Q: The target is a stress-response A/B barrel domain-containing protein from Eubacteriales, with this sequence: MIRHIVMFKFKEEAEGRSKKENIDIAKKMFMELKNEITYIFKDEVKINSEEADSSNYDLIYIADFNNIEELNKYSVHPEHLKLVSFIKNVREERACIDFEI

The starting binder is an antibody Fv with these heavy and light chains: VH: QVQLVQSGAEVKKPGASVKVSCKAFGYTFTYYAIHWVRQAPGQGLEWVGWINMDDGVTKYAQKFQGRVTMTRDTSISTAYMELSRLRSDDTAVYYCARLSAIEWLKNKQVWGQGTMVTVSS VL: DIQMTQSPSSVSASVGDRVTIACRASQDIDEYLNWYQQRPGKAPQLLIYAADDLLSGVPSRFSGSGSGTDFTLTINSLQPEDFATYYCQQWDTKITTFGGGTKLEIK

Predicted starting complex, target first:
């Protein structure tokens, strides 16, 4: 089983919206993937605590896949590509790690 | 334009099987899962299961495990639900649905018209 | 499977009333909860996505709130077209479940 973890740091303003608005949109886009992609085993999307250091990453997405082939299918899934397109316009930083569990 | 069209009503005896079809129009069939939801007369909605159209991977509600089989034929954009060992309490309208819905992504949920399955002796 | 408990099972109200419908999950489902309206003889229609997102074309008198285990649907100033059955639906796990429904009837 492969665990996929990605984190984003957002621009203070982008696309005519505040950072907080763009984070909320991104969170809901990540949530929707569970309605689109049957082979996401388990996922979680969370936002940096308001009490935490503001220099931290803003949003984390965690998803489990049976194997690397399903992760690769996810990467090119049309709904995932729409999310990637949005995120590219509103993020400053991205970090990602994929590992066996 | 986007729609799901289901097969017609069925009348079955206890112990028989039923297979309901759901044909998709107006979108790329393999990009979305199809869910099956039933509703007995005067009762609430009950989720039966779902199937990924790309690879045919299924998940079923525990209540239906061992009695339901969901399949698809991607060449004709059609999903199927087969329910075996029918009982009178399986009498319901069976819906297929594409439940993907985020408005800003311009996705809308699509529900079939429903298929009445009546199980009586 | 996650159990979804809706209350009340039915409510009788008048045009102009405010109604609140509750939905409780057997475990934390974050905000993975939808609200549906179903009129007799029709398929369900999605009203509220992800606990609080009102779909386009849904009147602003509808609102949703909650996270975790406790969720509410509120209808302010009921209209004649609002008399229907309402369902919550969780989709936090790979097996989705609906609440038992709340029938809203005209008084």
């Amino acid at each position: 089983m492969i665990r996929h973890i990605v984190m984003f740091k957002f621009k203070e303003e982008a696309e005519g919206r505040s950072k907080k608005e763009n984070i909320d949109i991104a969170k809901k886009m990540f949530m929707e993937l569970k309605n689109e992609i049957t082979y996401i085993f388990k996922d979680e999307v969370k936002i940096n605590s308001e009490e935490a250091d503001s220099s931290n990453y803003d949003l984390i997405y965690i998803a489990d896949f049976n194997n690397i082939e399903e992760l690769n299918k996810y990467s090119v899934h049309p709904e995932h590509l729409k999310l990637v397109s949005f995120i590219k316009n509103v993020r400053e930083e991205r970090a990602c790690i994929d590992f066996e569990i | 334009q986007v729609q799901l069209v289901q097969s017609g009503a069925e009348v079955k005896k206890p112990g028989a099987s039923v297979k309901v079809s759901c044909k998709a129009f107006g979108y790329t069939f393999t990009y979305y899962a199809i869910h099956w939801v039933r509703q007995a007369p005067g009762q609430g909605l009950e989720w039966v299961g779902w199937i990924n159209m790309d690879d045919g991977v299924t998940k079923y509600a525990q209540k239906f495990q061992g009695r339901v089989t969901m399949t698809r034929d991607t060449s004709i954009s059609t999903a199927y639900m087969e329910l075996s060992r029918l009982r009178s309490d399986d009498t319901a309208v069976y819906y297929c649905a594409r439940l993907s819905a985020i408005e800003w992504l311009k996705n809308k949920q699509v529900w079939g018209q429903g298929t009445m399955v009546t199980v009586s002796s | 499977d996650i159990q979804m408990t809706q209350s009340p099972s039915s409510v009788s109200a008048s045009v102009g009333d405010r109604v609140t419908i509750a939905c409780r999950a057997s475990q934390d489902i974050d905000e993975y909860l939808n609200w549906y309206q179903q009129r007799p003889g029709k398929a369900p229609q999605l009203l509220i996505y992800a606990a609080d997102d009102l779909l386009s074309g849904v009147p602003s008198r509808f609102s949703g709130s909650g996270s975790g285990t406790d969720f509410t649907l509120t209808i302010n100033s009921l209209q004649p077209e609002d008399f229907a059955t309402y369902y919550c639906q969780q989709w936090d796990t790979k097996i989705t479940t609906f609440g038992g429904g709340t029938k809203l009837e005209i008084k």

Where do they meet?

A: Mainly along a helical stretch of the target from Asp24 to Glu36, where charged side chains surround Ile25, Met29 and Met31. The target's loop from Ile37 to Ile40 continues the site, which also takes in its Val45, Lys46, His77, Glu79 and Lys82. Numbering is sequential along each chain, not by an antibody scheme. All structures and effects on binding here are computed, not measured.

Q: What does heavy Ser100 to Arg do in CDR-H3?

A: It ranks worse than the start, which remains the running best. Serine rests against target Glu36. The arginine mutant cannot be placed reliably on the target, so its contacts offer no explanation.

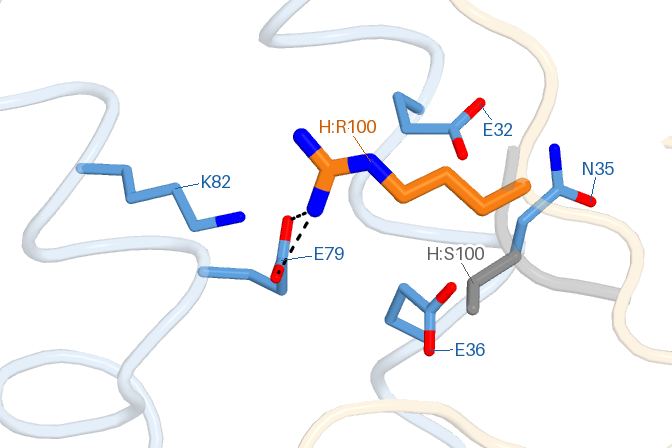
Heavy Ser100 to Arg, with the old side chain in gray, the new in orange, and target Glu32, Glu36, Glu79 and their neighbours in blue. Only one of the repeated predictions is pictured each time, with dashes for its possible hydrogen bonds; the text goes by what most predictions agree on, which may be fewer bonds.

Q: What about heavy Ser100 to Gly with light Tyr49 to Phe?

A: The pair ranks about the same and is not kept. Glycine hydrogen-bonds to target Glu36 through its backbone. In the light framework, phenylalanine lacks the hydroxyl that bonded to target Glu32, but it lies against that residue and target Lys28. These exchanges may roughly balance.

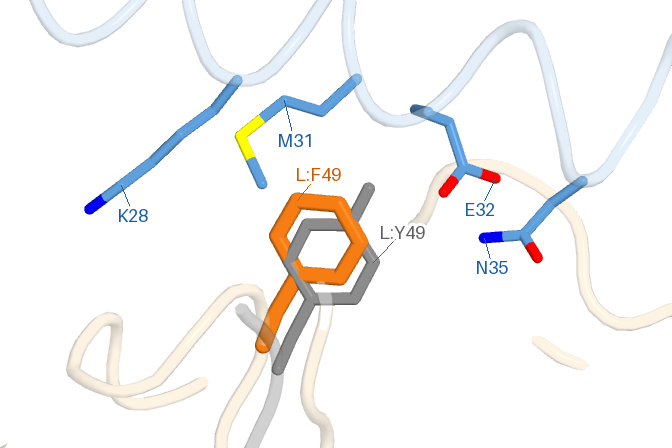
Light Tyr49 to Phe, beside target Lys28, Met31, Glu32 and Asn35.

Q: And heavy Trp50 to Thr with light Trp91 to Thr?

A: That mutant ranks far worse. Heavy Trp50 in CDR-H2 covers target Thr38, while light Trp91 in CDR-L3 spans target Met31, Glu32 and Asn35. With threonines, no dependable complex emerges. Lost packing surface is a likely cause, though the two mutations' shares cannot be separated.

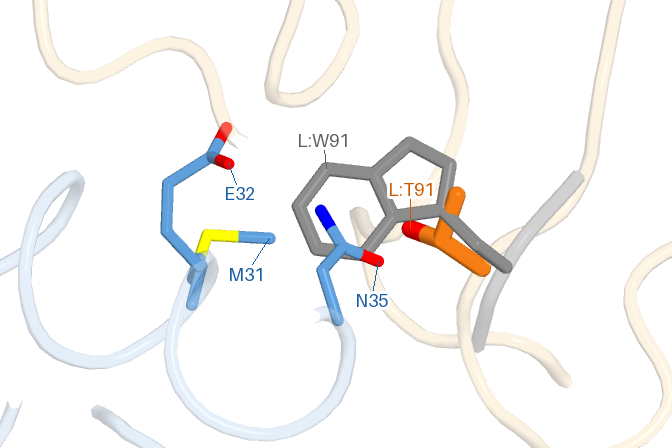
Light Trp91 to Thr, with target Met31, Glu32 and Asn35.

Q: How does light Lys94 to Trp fare?

A: Its rank is essentially unchanged, so the start stays. This CDR-L3 lysine only grazes target Phe41. Tryptophan packs against target Ile40 and Phe41 and bonds to the Ile40 backbone. Light Asp92 also gains a salt bridge to target Lys42, while heavy Tyr32 loses its hydrogen bond to target Glu79. Extra contacts need not improve a design.

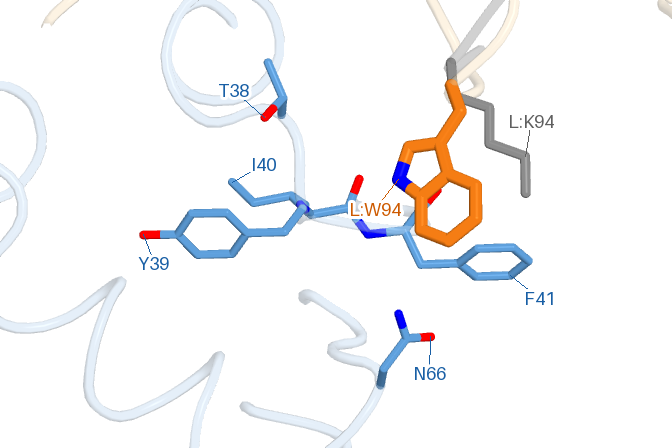
Light Lys94 to Trp, near target Thr38, Ile40 and Phe41.

Q: What happens with heavy Ala33 to Ser in CDR-H1?

A: It ranks better and becomes the running best. Alanine hardly reaches target Glu36. Serine hydrogen-bonds to it through both side chain and backbone, and also to the backbone of target Asn35. A small hydroxyl seems well suited to this polar end of the helix.

Elsewhere, heavy Asp55 trades a salt bridge with target Lys73 for a hydrogen bond to target Thr38. Heavy Tyr32 loses its bond to target Glu79, and light Asp53 comes near the like-charged target Asp24.

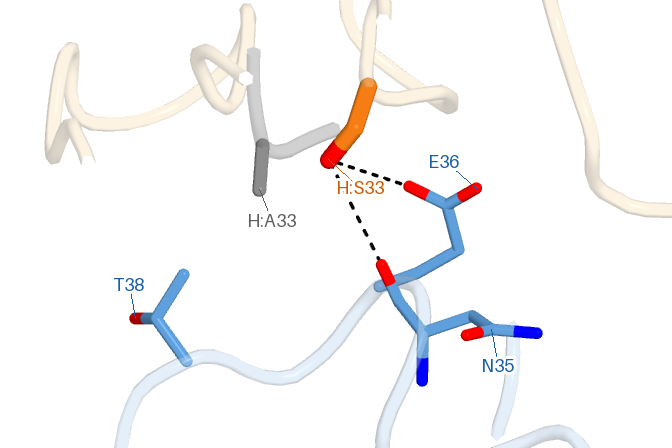
Heavy Ala33 to Ser, beside target Asn35, Glu36 and Thr38.

Q: On that background, what about light Tyr32 to Pro?

A: It ranks far worse. The CDR-L1 tyrosine lies across target Met31 and Lys34, and the mutant's docking is uncertain. Proline removes the aromatic surface and constrains the backbone, either of which could be responsible.

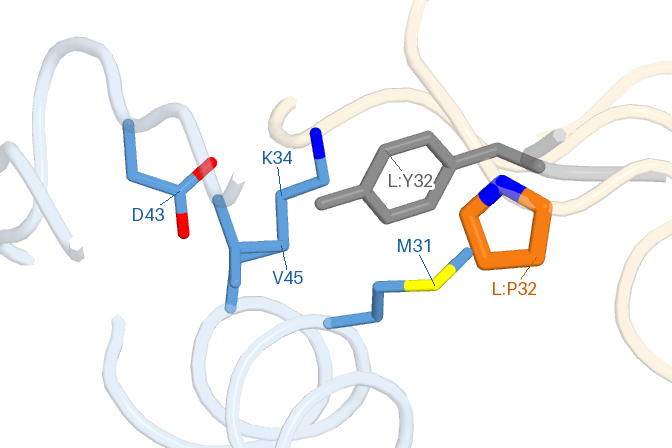
Light Tyr32 to Pro, overlaid on the earlier design's pose, with target Met31, Lys34, Asp43 and Val45.

Q: And heavy Trp104 to Met with light Trp91 to Pro?

A: Together they rank far worse. Heavy Trp104 in CDR-H3 sits on target Ile25 and Met29, and light Trp91 on target Met31 and Asn35. The mutant has no trustworthy predicted arrangement. Two broad contacts with the helix are presumably weakened, but neither mutation can be singled out.

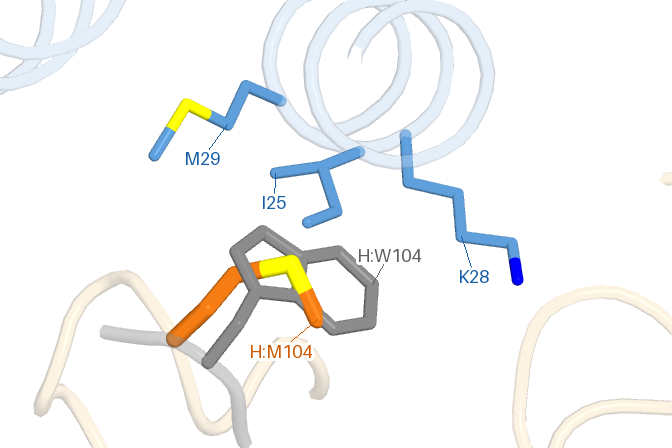
Heavy Trp104 to Met, with target Ile25, Lys28 and Met29.

Q: How does heavy Trp104 to Phe compare?

A: It ranks about level, and tryptophan stays. Phenylalanine still touches target Ile25 and reaches target Phe86 in place of Met29, suggesting that this hydrophobic patch accepts either ring. Heavy Ser100 gains packing on target Asn35 and Glu36 but loses its bond to Glu32. Heavy Ser33 releases the target Asn35 backbone, and heavy Val57 leaves target Thr38.

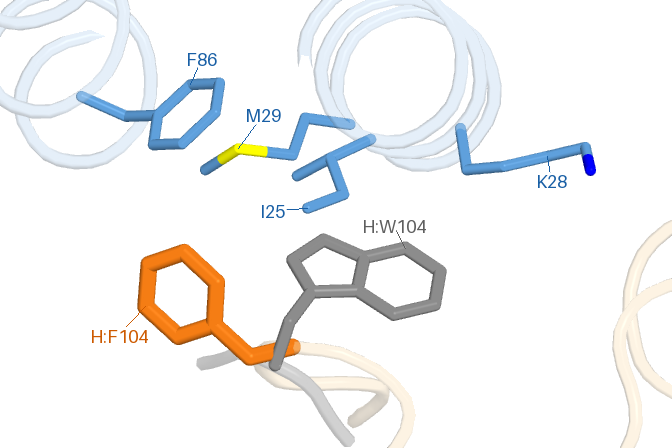
Heavy Trp104 to Phe, among target Ile25, Lys28, Met29 and Phe86.

Q: What does light Tyr49 to Ile do?

A: The result ranks far worse. Tyrosine leans on target Lys28 and hydrogen-bonds to target Glu32, whereas the isoleucine mutant's placement is unresolved. Since phenylalanine is tolerated in the earlier pair, the flat ring probably matters more than the hydroxyl.

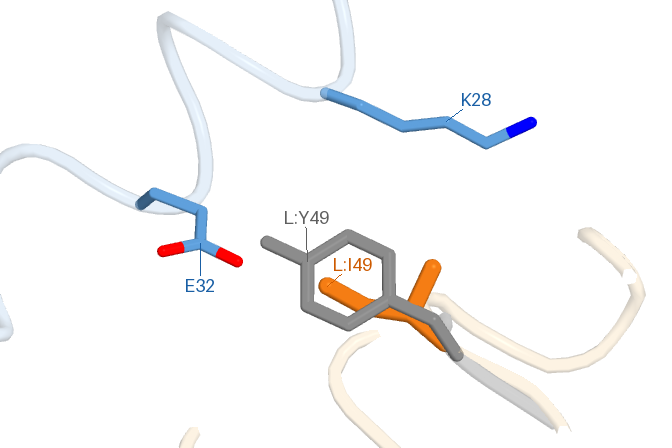
Light Tyr49 to Ile, beside target Lys28 and Glu32.

Q: And light Trp91 to Tyr?

A: This also ranks far worse. Tryptophan covers target Met31 and Asn35, and tyrosine yields no convincing complex. An aromatic side chain is apparently not enough here, so the size or shape of the indole may count.

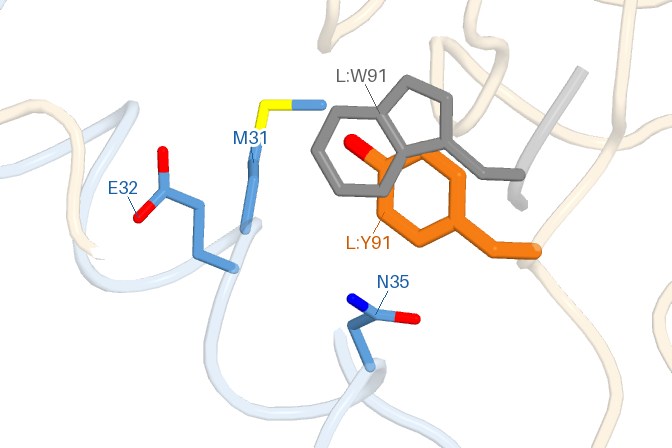
Light Trp91 to Tyr, with target Met31, Glu32 and Asn35.

Q: What about light Ala50 to Tyr in CDR-L2?

A: It ranks far worse than the running best. Alanine's methyl group sits directly against target Lys28. The mutant's contacts are too uncertain to read, but a bulky ring could well crowd the helix.

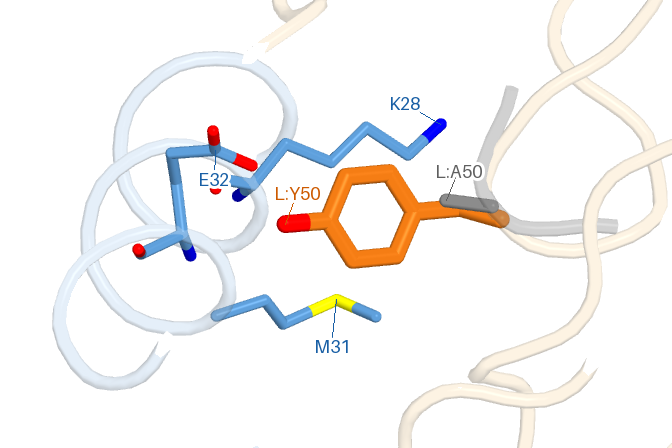
Light Ala50 to Tyr, overlaid on the earlier design's pose, with target Lys28, Met31 and Glu32.

Q: Where does light Trp91 to Met rank?

A: Far worse. No reliable model shows methionine taking over the packing on target Met31 and Asn35. A flexible hydrophobic chain seems a poor substitute for a broad, rigid ring system.

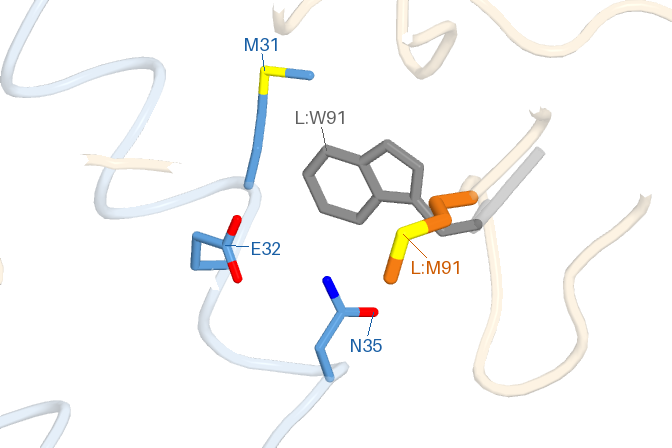
Light Trp91 to Met, near target Met31, Glu32 and Asn35.

Q: What happens with heavy Ser100 to Arg plus light Lys94 to Arg?

A: This pair ranks better, and both are carried forward. Heavy Ser100 hydrogen-bonds to target Glu32 and Glu36. Arginine instead forms salt bridges with target Glu32 and Glu79 and packs against Glu36 and Glu79, although it approaches the positive target Lys82.

On this background light Lys94 bonds to the target backbone at Thr38 and Ile40. Arginine, with more hydrogen-bond donors, extends that network to target Lys34 and Ile37 and rests on Thr38. The light chain gains other contacts with target Lys27, Glu32 and Lys34, while heavy Tyr31 and Tyr32 lose contacts.

Heavy Arg100 alone ranks worse on the starting design, so it may depend on heavy Ser33 or light Arg94, or the gain may come from light Arg94.

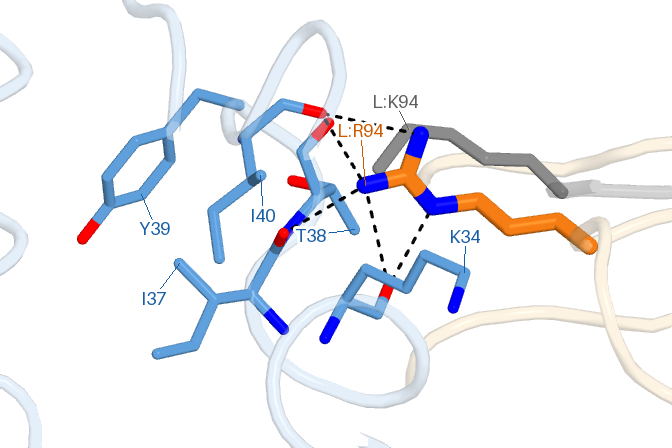
Light Lys94 to Arg, beside target Lys34, Ile37, Thr38 and Ile40.

Q: And heavy Asp55 to Thr with light Glu31 to Ser?

A: The combination ranks far worse. Heavy Asp55 hydrogen-bonds to target Thr38, and light Glu31 forms a salt bridge with target Lys27. Without these carboxylates, the prediction settles on no clear binding mode. Either or both may matter.

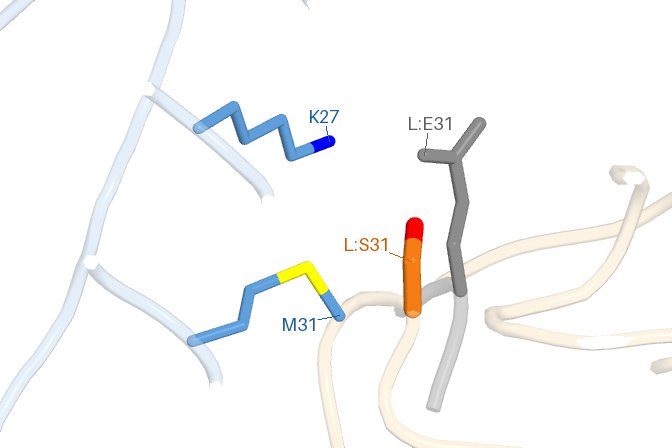
Light Glu31 to Ser, with target Lys27 and Met31.

Q: How does light Arg94 to Asn fare?

A: It ranks far worse. Arginine's backbone bonds to target Lys34, Ile37, Thr38 and Ile40 give way to packing on target Phe41. Light Tyr32 and Ala50 gain contacts, but light Asp30 loses its salt bridge to target Lys27, and light Trp91 comes off target Glu32. Asparagine is probably too short to span the loop as arginine does.

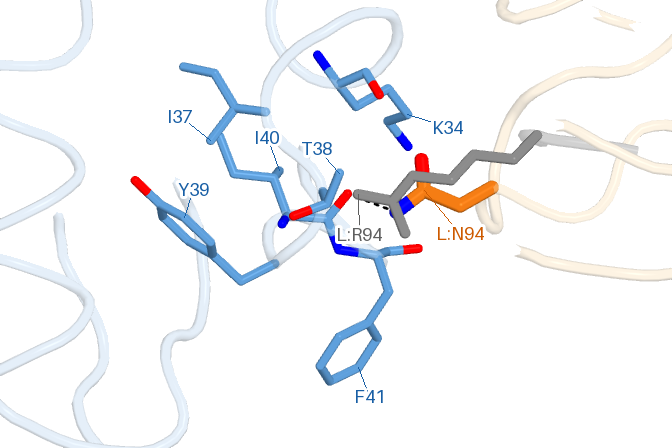
Light Arg94 to Asn, near target Lys34 and Ile37 through Phe41.

Q: What about heavy Trp50 to Ser with light Trp91 to His?

A: That pair ranks far worse. It replaces the tryptophans covering target Thr38, Met31 and Glu32, and leaves the interface undefined. Given the single mutants at light Trp91, that mutation could suffice, so the cost of losing heavy Trp50 is unknown.

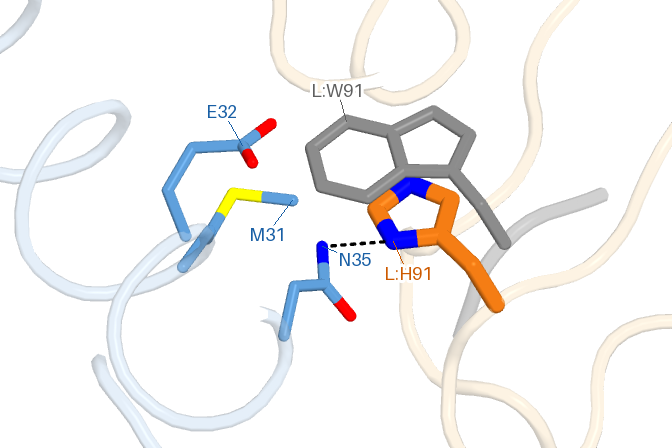
Light Trp91 to His, with target Met31, Glu32 and Asn35.

Q: What do heavy Asp54 to Glu and heavy Ile102 to Asp do together?

A: They rank better and join the running best. Neither old residue has a consistent target contact at this stage. In CDR-H2, the longer glutamate reaches target His77 with a hydrogen bond. In CDR-H3, aspartate lands near target Glu32, a like-charge pairing that does not explain a gain. However, heavy Leu105 now packs against target Met29 and Lys82, and heavy Arg100 is no longer close to that lysine. The benefit could come from the new bond or this rearrangement.

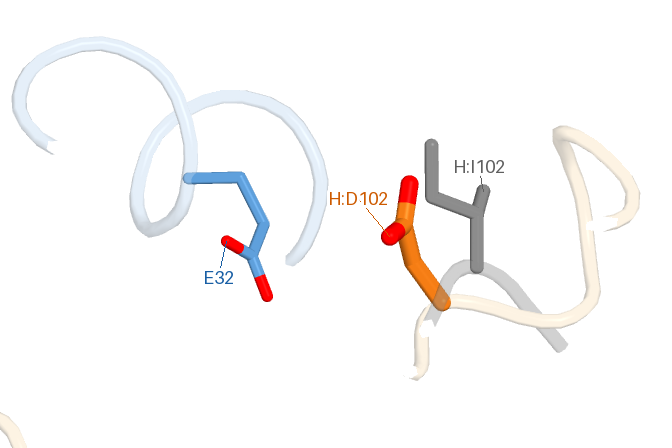
Heavy Ile102 to Asp, beside target Glu32.

Q: And light Asp92 to Lys in CDR-L3?

A: It ranks better and is kept. Aspartate by now only brushes target Lys34, whereas lysine hydrogen-bonds to it through its own backbone. Three contacts disappear: heavy Leu105 with target Lys82, light Asp30 with target Lys27, and light Tyr32's bond to target Lys34. The loop may sit more favorably, but the contacts do not explain why a positive side chain would help.

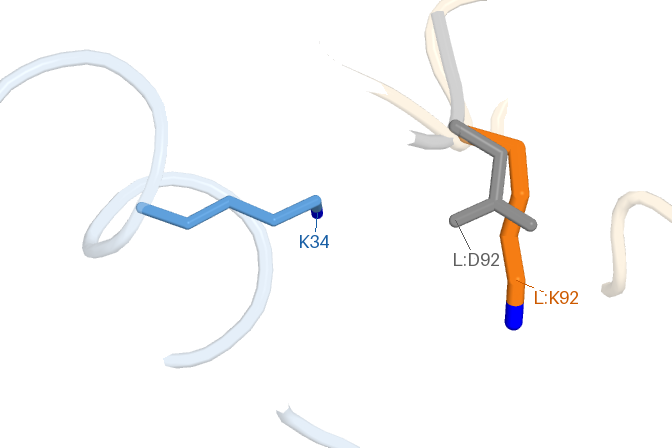
Light Asp92 to Lys, beside target Lys34.

Q: Which design ranks best overall?

A: The one carrying heavy Ala33 to Ser, Asp54 to Glu, Ser100 to Arg and Ile102 to Asp, with light Asp92 to Lys and Lys94 to Arg. It ranks far better than the start, and its interface is predicted with confidence.

Its sequence is: VH: QVQLVQSGAEVKKPGASVKVSCKAFGYTFTYYSIHWVRQAPGQGLEWVGWINMEDGVTKYAQKFQGRVTMTRDTSISTAYMELSRLRSDDTAVYYCARLRADEWLKNKQVWGQGTMVTVSS VL: DIQMTQSPSSVSASVGDRVTIACRASQDIDEYLNWYQQRPGKAPQLLIYAADDLLSGVPSRFSGSGSGTDFTLTINSLQPEDFATYYCQQWKTRITTFGGGTKLEIK

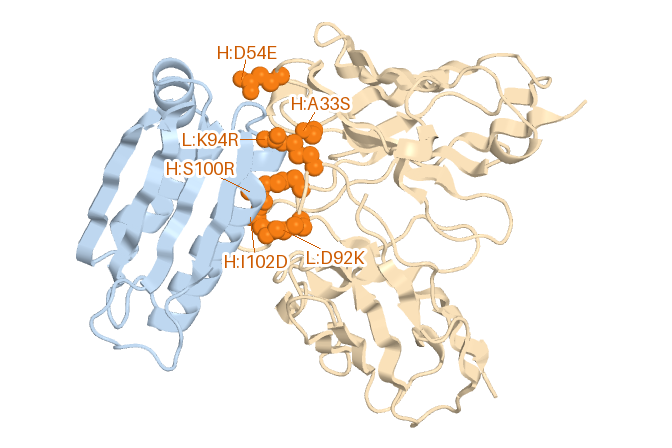
The whole final complex, with the target pale blue, the binder pale orange, and side chains that differ from the start as orange spheres.

Q: What does this target want from a binder?

A: Along the target helix, the predictions favor aromatic packing: light Trp91 and Tyr32 over target Met31, tyrosine or phenylalanine at light 49 by target Lys28, and tryptophan or phenylalanine at heavy 104 by target Ile25.

Where the helix runs into the loop, they favor hydrogen-bond donors, with a small serine at heavy 33 and a long arginine at light 94. The best design also matches charges, setting heavy Arg100 against target Glu32 and Glu79, and light Asp30, Glu31 and Asp53 against target lysines. Light Lys92 is preferred to aspartate for unclear reasons, while heavy Glu54, Arg100 and Asp102 rank better only as members of pairs.

The predictions argue against replacing light Trp91, even with tyrosine, and against proline at light 32, isoleucine at light 49, a bulky ring at light 50 or asparagine at light 94. They also disfavor removing heavy Asp55 and light Glu31 together.